# Antibody substitutions against the N-terminal domain of an ATP synthase delta/epsilon subunit

The target is an Actinomycetaceae protein containing the N-terminal domain of the ATP synthase F1 delta/epsilon subunit. Its site consists mainly of β-strands, with an arginine-bearing loop between two of them. The binder is an antibody Fv. All structures and binding effects described here are computed predictions, with no experimental measurement behind them.

Target sequence: MSKRLSIEVVNRTSTLWEGEADYVSIPALDGRLGVLPGRQPVLAVLNTGNVEVRGADPGGEVNISVSGGFASVDDDFVTVVVDEGTVI

Starting Fv: VH: QVHLVQSGSELKKPGASVKVSCKASGYTFTDEIIKWVRQAPGQGLEWMGWIDFDDDLRAYAQGFTGRFVFSLDTSVDTAFLEISSLKTEDTGIYYCATNEDGEDDFFALGGQVLKVWGRGTLVTVSS VL: QSVLTQPPSASGTPGQSVNISCSGSSSNGNRGFVYWYQQLPGTAPKLLIYRTYRRVSGVPDRFSGSKSDTSASLAISGLRSEDEADYYCATRDQTQNAILFGGGTKLTVL

Predicted complex (target, then binder):
């Protein structure tokens, strides 16, 4: 029953945030993309907005302001690659 | 598949300089970040820093901000580690590594893991 | 100052299980994934476990990673003589693209 996402939020040279979580909401161009464990693979282009991480280890509730980039979800691993981003 | 080929062992005297090479092969080196790790005899692994082929940016770990210089020659896909004013405590194996192997691109971004390693170059500094 | 602490040695007999612990804090507080490297005698390190729990392709399933509130652990079940090696944990720190290694654990298979 231990169903967790593994999440990285990165830019080209560094990791802005990484950890495990129960859920992440991603500001995709087509609308917000909600990700729970077990989601089918997806690749989405980011809109400007916040990546919202819930049940995070570390941090509990984590928000990262992002602009530009994409997000990839596969095998419960979420990679968010940003042009610019800041953990709020 | 990416392979990192490192230059052969070096025997030097204190005060000399050494240049260790790390050549990449397998595919074009357009976005690679090469990391350097030192291992003194009988000791653990020690992070030294990295160099980015794309923009020639470099970062050095604390303790490596002086006599250690990373450089590159993009025409031959080769990174270099130069150590000047060698001391006996510089003796050790110097590894280059990267997080790209051509198979798992999405989680290798930003140099987050050391997935591909060179064989290491032994540098011995002895009087 | 960030430190990852591992026992300097561990041992077991063929067929047994062993756990190698990795504890401490990084510059990022308690954030981030733990990575495990195996270094066989005379060779470069090899990545075994990434992102705390995930095996690299080709790594036997008798190797597994886990994490508690205070530490991470590498478990090796069904020990074999070829598992005799040094094992290092690693994590990222706040100094971007920097890796902090544990001191290493020498595993002896008796």
């Amino acid at each position: 029953m231990s169903k967790r996402l593994s999440i990285e939020v990165v830019n080209r040279t560094s990791t802005l945030w990484e950890g495990e979580a129960d859920y992440v909401s991603i500001p995709a161009l087509d609308g917000r993309l909600g990700v729970l464990p077990g989601r089918q693979p997806v690749l989405a282009v980011l809109n400007t907005g916040n990546v919202e991480v819930r049940g995070a280890d570390p941090g509990g509730e984590v928000n990262i302001s992002v602009s530009g980039g994409f997000a990839s979800v596969d095998d419960d691993f979420v990679t968010v690659v940003v042009d610019e981003g800041t953990v709020i | 598949q990416v392979h990192l080929v490192q230059s052969g062992s070096e025997l030097k005297k204190p005060g000399a300089s050494v240049k260790v090479s790390c050549k990449a092969s397998g595919y074009t080196f357009t976005d690679e970040i090469i990391k350097w790790v030192r291992q003194a005899p009988g000791q653990g692994l020690e992070w030294m820093g990295w160099i980015d082929f794309d923009d020639d940016l470099r970062a050095y770990a604390q303790g490596f901000t002086g006599r250690f210089v990373f450089s590159l020659d993009t025409s031959v896909d080769t990174a270099f580690l130069e150590i000047s004013s060698l001391k006996t405590e510089d003796t050790g194996i110097y590894y280059c590594a990267t997080n790209e192997d051509g198979e798992d691109d999405f989680f290798a971004l930003g140099g987050q893991v050391l997935k591909v390693w060179g064989r290491g170059t032994l540098v011995t500094v002895s009087s | 100052q960030s430190v990852l602490t591992q026992p300097p040695s561990a041992s077991g007999t063929p067929g047994q299980s062993v756990n190698i612990s990795c504890s401490g804090s990084s510059s990022n507080g308690n954030r981030g994934f733990v990575y495990w490297y195996q270094q066989l005698p005379g060779t470069a390190p090899k990545l075994l476990i990434y992102r705390t729990y995930r095996r690299v392709s080709g790594v036997p399933d008798r190797f597994s990673g886990s994490k508690s509130d205070t530490s991470a652990s590498l478990a090796i079940s069904g020990l074999r003589s070829e598992d005799e090696a040094d094992y290092y944990c690693a994590t990222r720190d706040q100094t971007q693209n920097a890796i902090l290694f544990g001191g290493g654990t020498k595993l002896t298979v008796l």

Numbering is sequential along each chain rather than following an antibody scheme. Binder residues are marked heavy or light; contact partners without a chain label belong to the target.

Initially, heavy Asp31, Asp52 and Asp54 form salt bridges with Arg12, while CDR-H3 covers Phe70, Ser72 and Val81. Light Phe33 lies across Ser6, Ile7, Glu8 and Glu18. Light Arg51 pairs with Glu8, and light Arg92 with Glu8 and Glu18.

## The CDR3 loops and their neighbours

Design 1 introduces light Gln94Phe in CDR-L3, where the glutamine has no stable target contact. It scores above the starting Fv and becomes the running best. The phenylalanine rests against Trp17 and Glu18, and light Tyr35 gains a hydrogen bond to Glu18, although light Arg31 leaves Pro58. The ring probably helps by covering strand surface that the polar glutamine leaves unused.

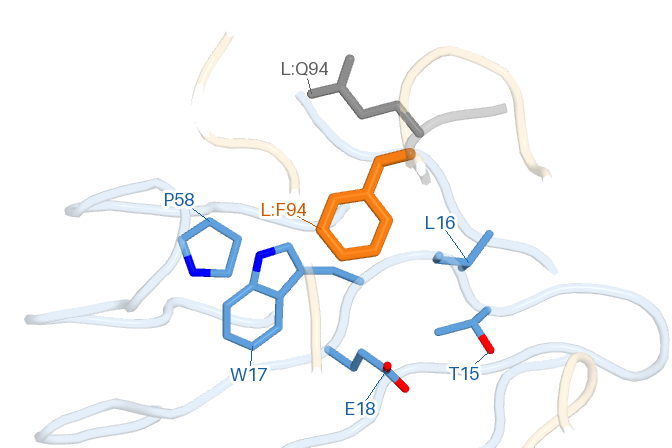
Light Gln94Phe near target Trp17 and Glu18, with the old binder overlaid on the new pose; in close-ups, old side chains are gray, new ones orange and target residues blue. Dashes in these pictures mark polar contacts in a single prediction; only those that persist from model to model count as bonds in the text.

Design 2 combines heavy Phe53Pro, heavy Gln112Arg and light Ala98Thr. Of the replaced residues, only heavy Gln112 engages the target, hydrogen-bonding to the Thr13 backbone. The design is superior by the score, and all three substitutions are carried forward. Heavy Arg112 just brushes Glu8, Val10 and Thr15, and the other two make no lasting contact. Around Arg12, heavy Thr30 gains a backbone hydrogen bond and heavy Asp52 gains packing, while heavy Asp54 loses its salt bridge. The benefit may come from loop reshaping, but no single substitution can be credited.

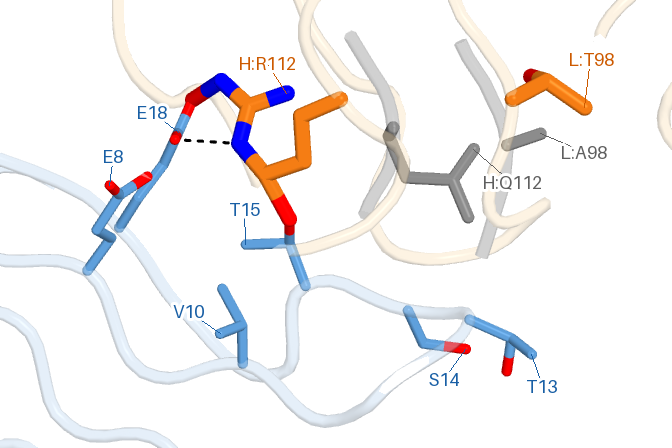
Heavy Gln112Arg and light Ala98Thr with target Glu8, Val10, Thr13, Ser14, Thr15 and Glu18.

In design 3, heavy Leu109Tyr replaces a CDR-H3 leucine nestled against Phe70 and Val81. Predicted binding is worse, so leucine stays. The tyrosine finds no steady partner, and the light chain loses contacts with Glu18, Gly19 and Glu20. In this background, the larger ring apparently fails to reproduce the leucine's hydrophobic fit.

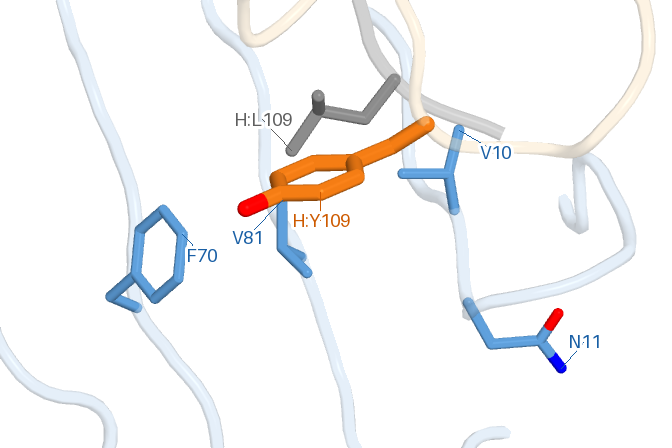
Heavy Leu109Tyr beside target Val10, Asn11, Phe70 and Val81.

## Charged contacts at Arg12 and Glu8

Design 4 carries heavy Asp54Gln, heavy Arg112Trp, light Arg51Lys and light Asn97Gln. Beforehand, heavy Asp54 lies against Arg12, heavy Arg112 grazes Glu8, Val10 and Thr15, light Arg51 pairs with Glu8 and touches Phe77, and light Asn97 hydrogen-bonds to Ser14. The combination scores below the running best and is dropped. The lysine preserves the arginine's contacts and adds a hydrogen bond to Thr79, and heavy Gln54 hydrogen-bonds to Arg12. However, the tryptophan only skims the target, light Gln97 misses Ser14, and light Tyr35 releases Glu18. These losses may outweigh the new bonds.

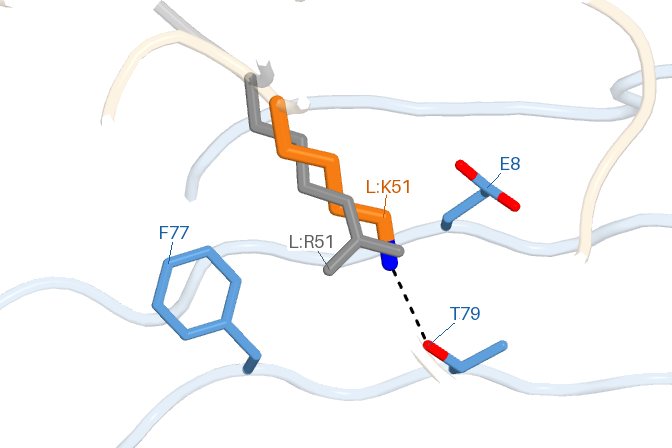
Light Arg51Lys with target Glu8, Phe77 and Thr79.

Design 5 reverses a CDR-H1 charge with heavy Asp31Arg. In the running best, the aspartate hydrogen-bonds to Arg12 through its backbone. The design is inferior by the score and is not kept. That bond survives, but contacts with Ser72 and Glu20 disappear elsewhere. Replacing a negative charge with a positive one probably makes the surroundings less favorable for Arg12.

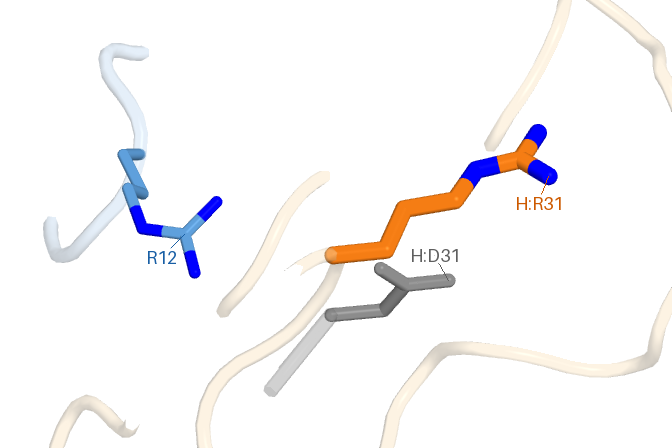
Heavy Asp31Arg next to target Arg12.

Design 6 makes heavy Asp54Arg, light Phe33Arg and light Phe94Val. The aspartate adjoins Arg12, light Phe33 covers Ser6, Ile7, Glu18 and Gly19, and light Phe94 covers Trp17 and Glu18. This design is predicted to bind worse and is set aside. Light Arg33 forms a salt bridge with Glu8 and hydrogen bonds to Ser6, Thr79 and the Val78 backbone. Yet heavy Arg54 puts like charge beside Arg12, and the valine reaches only Thr15. Repulsion and lost aromatic cover are plausible costs, though their shares cannot be separated.

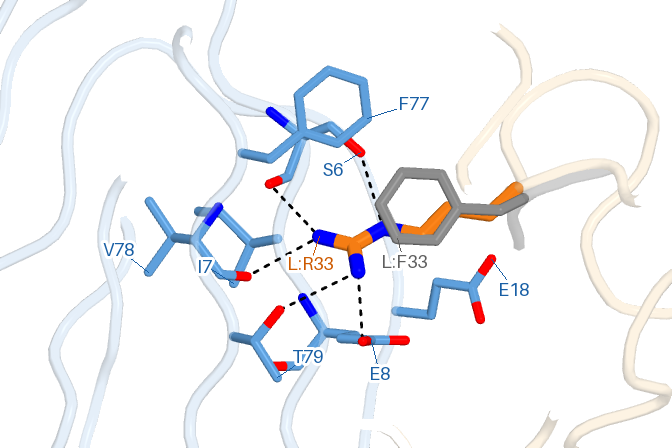
Light Phe33Arg among target Ser6, Ile7, Glu8, Glu18, Val78 and Thr79, with the old binder overlaid on the new pose.

## CDR-L1 and the heavy-chain loops

Design 7 introduces light Arg31Tyr in CDR-L1, where the arginine makes only glancing contact with Glu18 and Pro58. It scores above the running best and takes its place. The tyrosine itself hardly reaches Pro58, but light Tyr35 now packs against Glu18. Direct contacts explain little, so the effect may lie in how the loop settles.

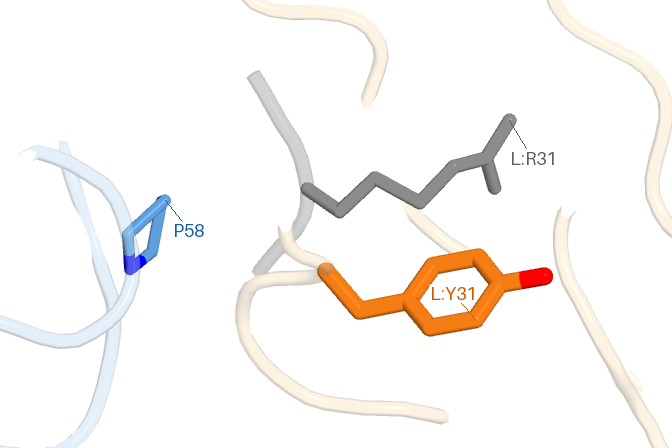
Light Arg31Tyr near target Pro58.

In design 8, heavy Phe107Ser removes a CDR-H3 ring that rests on Phe77. The score is essentially unchanged, and phenylalanine is retained. Serine makes no persistent contact, suggesting that this aromatic pairing contributes little.

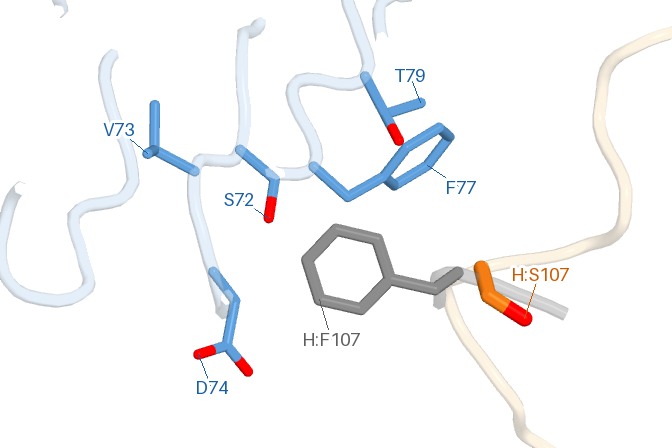
Heavy Phe107Ser with target Ser72, Val73, Asp74, Phe77 and Thr79.

Design 9 has four heavy-chain substitutions: Ile33Leu, Asp54Glu, Asp104Asn and Leu109Tyr. Heavy Ile33 touches Thr13 and heavy Asp54 touches Arg12, whereas heavy Asp104 and, by now, heavy Leu109 lack stable contacts. The design is predicted to bind better and becomes the running best. Heavy Leu33 keeps the Thr13 contact, heavy Asn104 stays unengaged, and heavy Glu54 restores a salt bridge to Arg12, plausibly through its longer reach. Heavy Tyr109 now meets Val81. Unlike in design 3, it replaces a leucine that has already lost its packing, so its effect may depend on context. None of the four is isolated in this background.

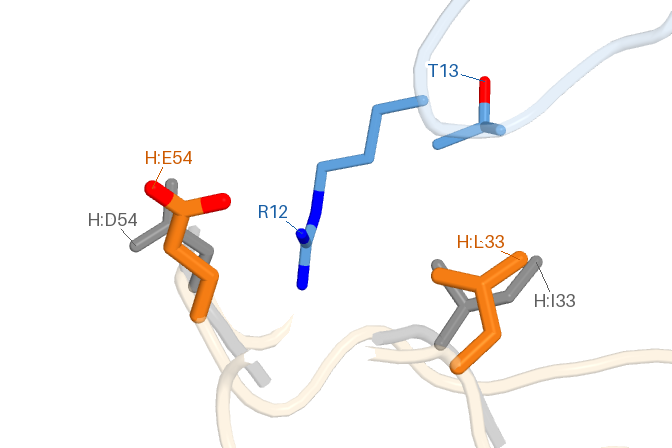
Heavy Ile33Leu and Asp54Glu beside target Arg12 and Thr13.

Design 10 changes a CDR-H1 residue with no regular target contact, through heavy Ile34Met. It scores level with the running best and is not adopted. Methionine also stays clear of the target, which fits a neutral exchange of hydrophobic side chains. A new salt bridge between light Arg54 and Asp75 brings no evident benefit.

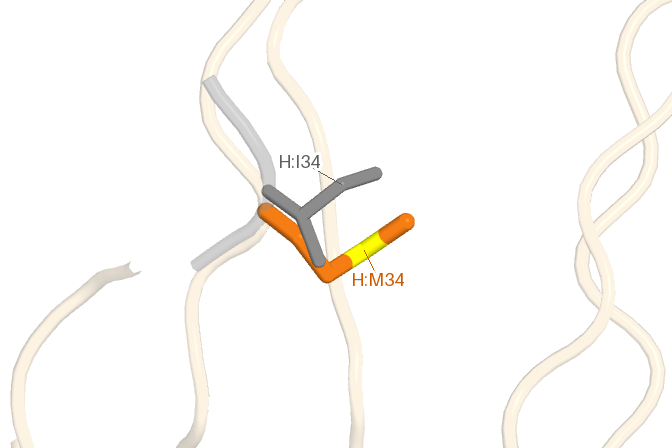
Heavy Ile34Met, with no target residue close enough to be drawn.

## Loops facing the Glu8 and Glu18 strands

Design 11 combines heavy Glu32Tyr, heavy Gly111Phe and light Thr52Asn. The glutamate grazes Arg12, the glycine's backbone hydrogen-bonds to Glu8, and the threonine has no steady partner. The result is inferior by the score, leaving the running best in place. Heavy Tyr32 and light Asn52 only skim Arg12 and Glu20, respectively, while heavy Phe111 loses the Glu8 bond. Glycine may permit a close backbone approach that a bulky residue prevents, although it is not tested alone.

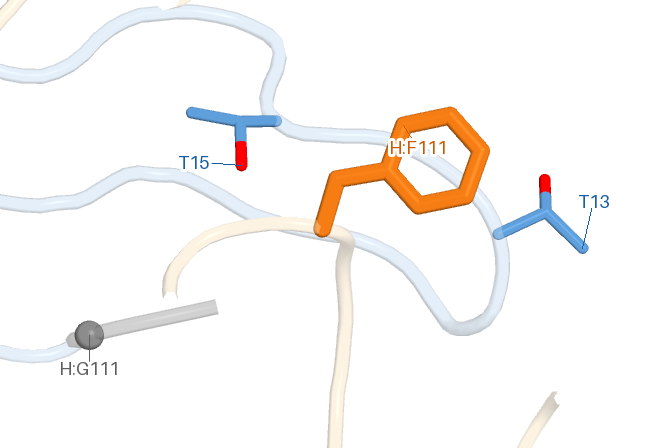
Heavy Gly111Phe near target Thr13 and Thr15, with the old binder overlaid on the new pose.

Design 12 makes light Gly32Asn at a CDR-L1 glycine in marginal contact with Glu18 and Pro58. It scores below the running best and is discarded. The asparagine engages nothing, light Tyr35 loses its hold on Glu18, and light Lys67 loses its salt bridge to Asp57. New CDR-H3 contacts with Pro41, Ser72 and Val73 do not compensate. A side chain here probably disturbs the loop's shape.

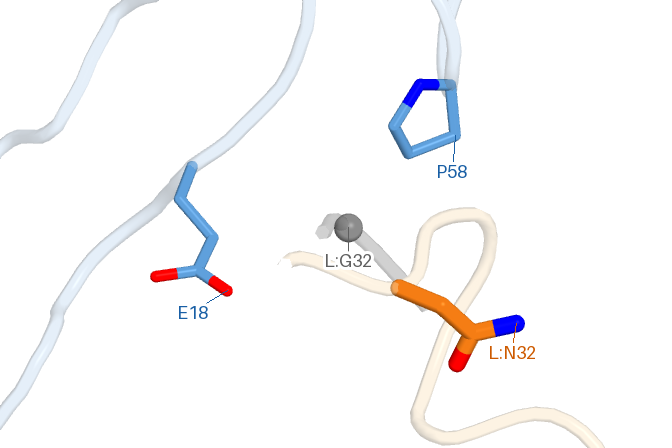
Light Gly32Asn with target Glu18 and Pro58.

Design 13 carries heavy Asp31Thr, heavy Phe107Gln, heavy Gly110Asp and light Tyr35Asn. Heavy Asp31 bonds to Arg12 through its backbone, heavy Phe107 grazes Asp74 and Thr79, heavy Gly110 grazes Glu8 and Thr79, and light Tyr35 packs against and hydrogen-bonds to Glu18. Predicted binding is far worse, and none is kept. The threonine preserves the backbone bond, but the glutamine and asparagine have no stable contacts, and light Arg92 stops packing against Glu18. Likely costs include the loosened grip on Glu18 and the acidic heavy Asp110 close to Glu8.

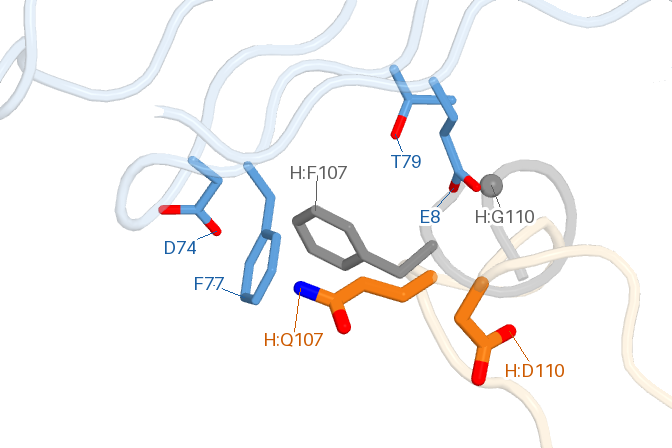
Heavy Phe107Gln and Gly110Asp with target Glu8, Asp74, Phe77 and Thr79.

Design 14 joins heavy Phe106Leu and heavy Arg112Phe with the reversion light Tyr31Arg. Heavy Phe106 sits against Phe70, heavy Arg112 now lies along Val10 and Ser14 and hydrogen-bonds to the Arg12 backbone, and light Tyr31 brushes Pro58. The design scores far below the running best and is dropped. All three replacements make only faint contacts, and the light-chain links from Tyr35 to Glu18 and Lys67 to Asp57 break. The decline probably reflects losses on both chains, including a hydrogen bond that a phenylalanine side chain cannot donate.

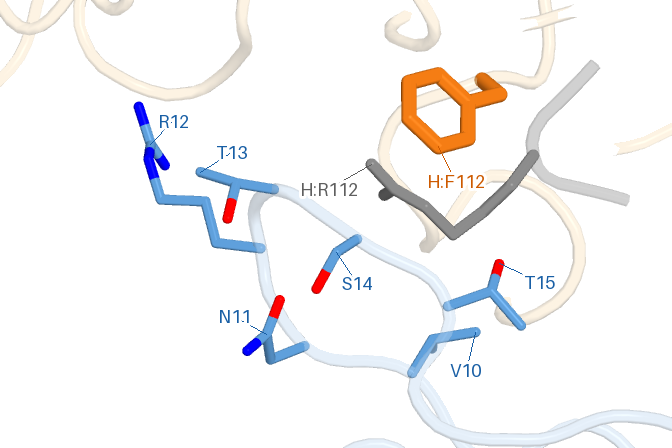
Heavy Arg112Phe alongside target Val10 through Thr15.

Design 15 makes light Gly32Ala, Phe33Gln and Asn97Arg. The glycine borders Glu18 and Pro58, the phenylalanine spans Ser6, Ile7, Glu18 and Gly19, and the asparagine hydrogen-bonds to Ser14. It is markedly inferior by the score and is not retained. No reliable bound arrangement emerges, so the new contacts cannot be interpreted.

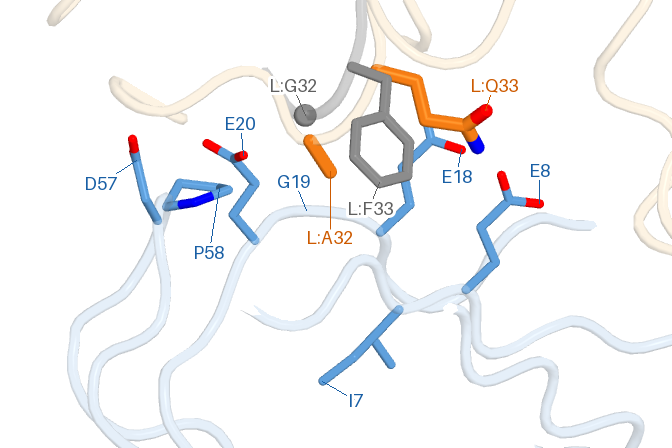
Light Phe33Gln and Gly32Ala overlaid on the earlier design's pose, near target Ile7, Glu8, Glu18, Gly19, Glu20 and Pro58.

Design 16 tests light Phe33Gln alone, replacing the ring that spans those two strands. It is predicted to bind far worse, and phenylalanine stays. Glutamine keeps the backbone hydrogen bond to Glu18 and adds a bond to the Gly19 backbone, but leaves Ser6 and Ile7. Light Arg92 also loses its salt bridge to Glu18. The ring likely both covers the strands and organizes neighbouring contacts, and its loss could account for much of the decline in design 15.

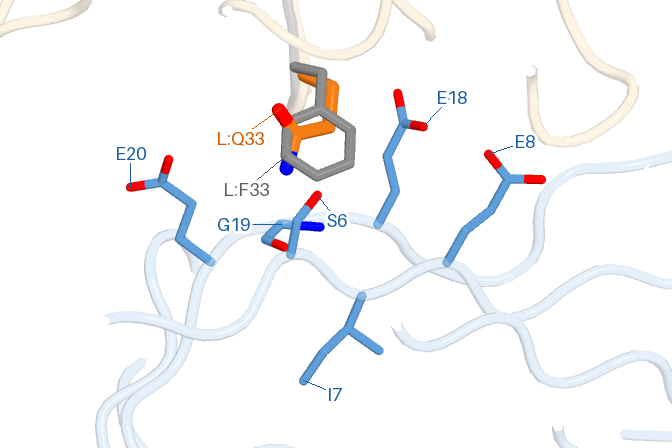
Light Phe33Gln with target Ser6, Ile7, Glu8, Glu18, Gly19 and Glu20.

## What the target asks of a binder

Design 9 is the overall best, scoring far above the starting Fv with a confidently modelled interface. It carries heavy Ile33Leu, Phe53Pro, Asp54Glu, Asp104Asn, Leu109Tyr and Gln112Arg, and light Arg31Tyr, Gln94Phe and Ala98Thr.

Its sequence: VH: QVHLVQSGSELKKPGASVKVSCKASGYTFTDELIKWVRQAPGQGLEWMGWIDPEDDLRAYAQGFTGRFVFSLDTSVDTAFLEISSLKTEDTGIYYCATNEDGENDFFAYGGRVLKVWGRGTLVTVSS VL: QSVLTQPPSASGTPGQSVNISCSGSSSNGNYGFVYWYQQLPGTAPKLLIYRTYRRVSGVPDRFSGSKSDTSASLAISGLRSEDEADYYCATRDFTQNTILFGGGTKLTVL

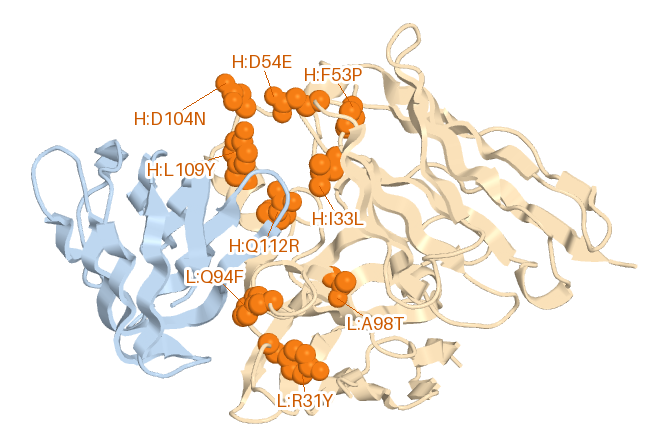
The whole final complex, with the target pale blue, the binder pale orange and side chains that differ from the start as orange spheres.

The predictions favor aromatic cover around Glu18: light Phe33 across the strands, light Phe94 against Trp17, and light Tyr35 supplying a hydrogen bond. Light Arg51 and Arg92 complement Glu8 and Glu18, and light Asn97 reaches Ser14. Tyrosine is preferred to arginine at light 31.

Around Arg12, the predictions favor acidic side chains at heavy 31, 52 and 54. In CDR-H3, the best design has heavy Phe106 on Phe70, Tyr109 on Val81, Gly111 at Glu8 and Arg112 along the Arg12 loop, though support for these comes mostly from combined substitutions. Heavy 34 and 107 each tolerate a single substitution.

The changes to avoid, on these predictions, are positive charge facing Arg12, polar replacements for light Phe33, side chains at light Gly32 and possibly heavy Gly110 and Gly111, and extra polar bonds gained at the expense of packing around Glu18.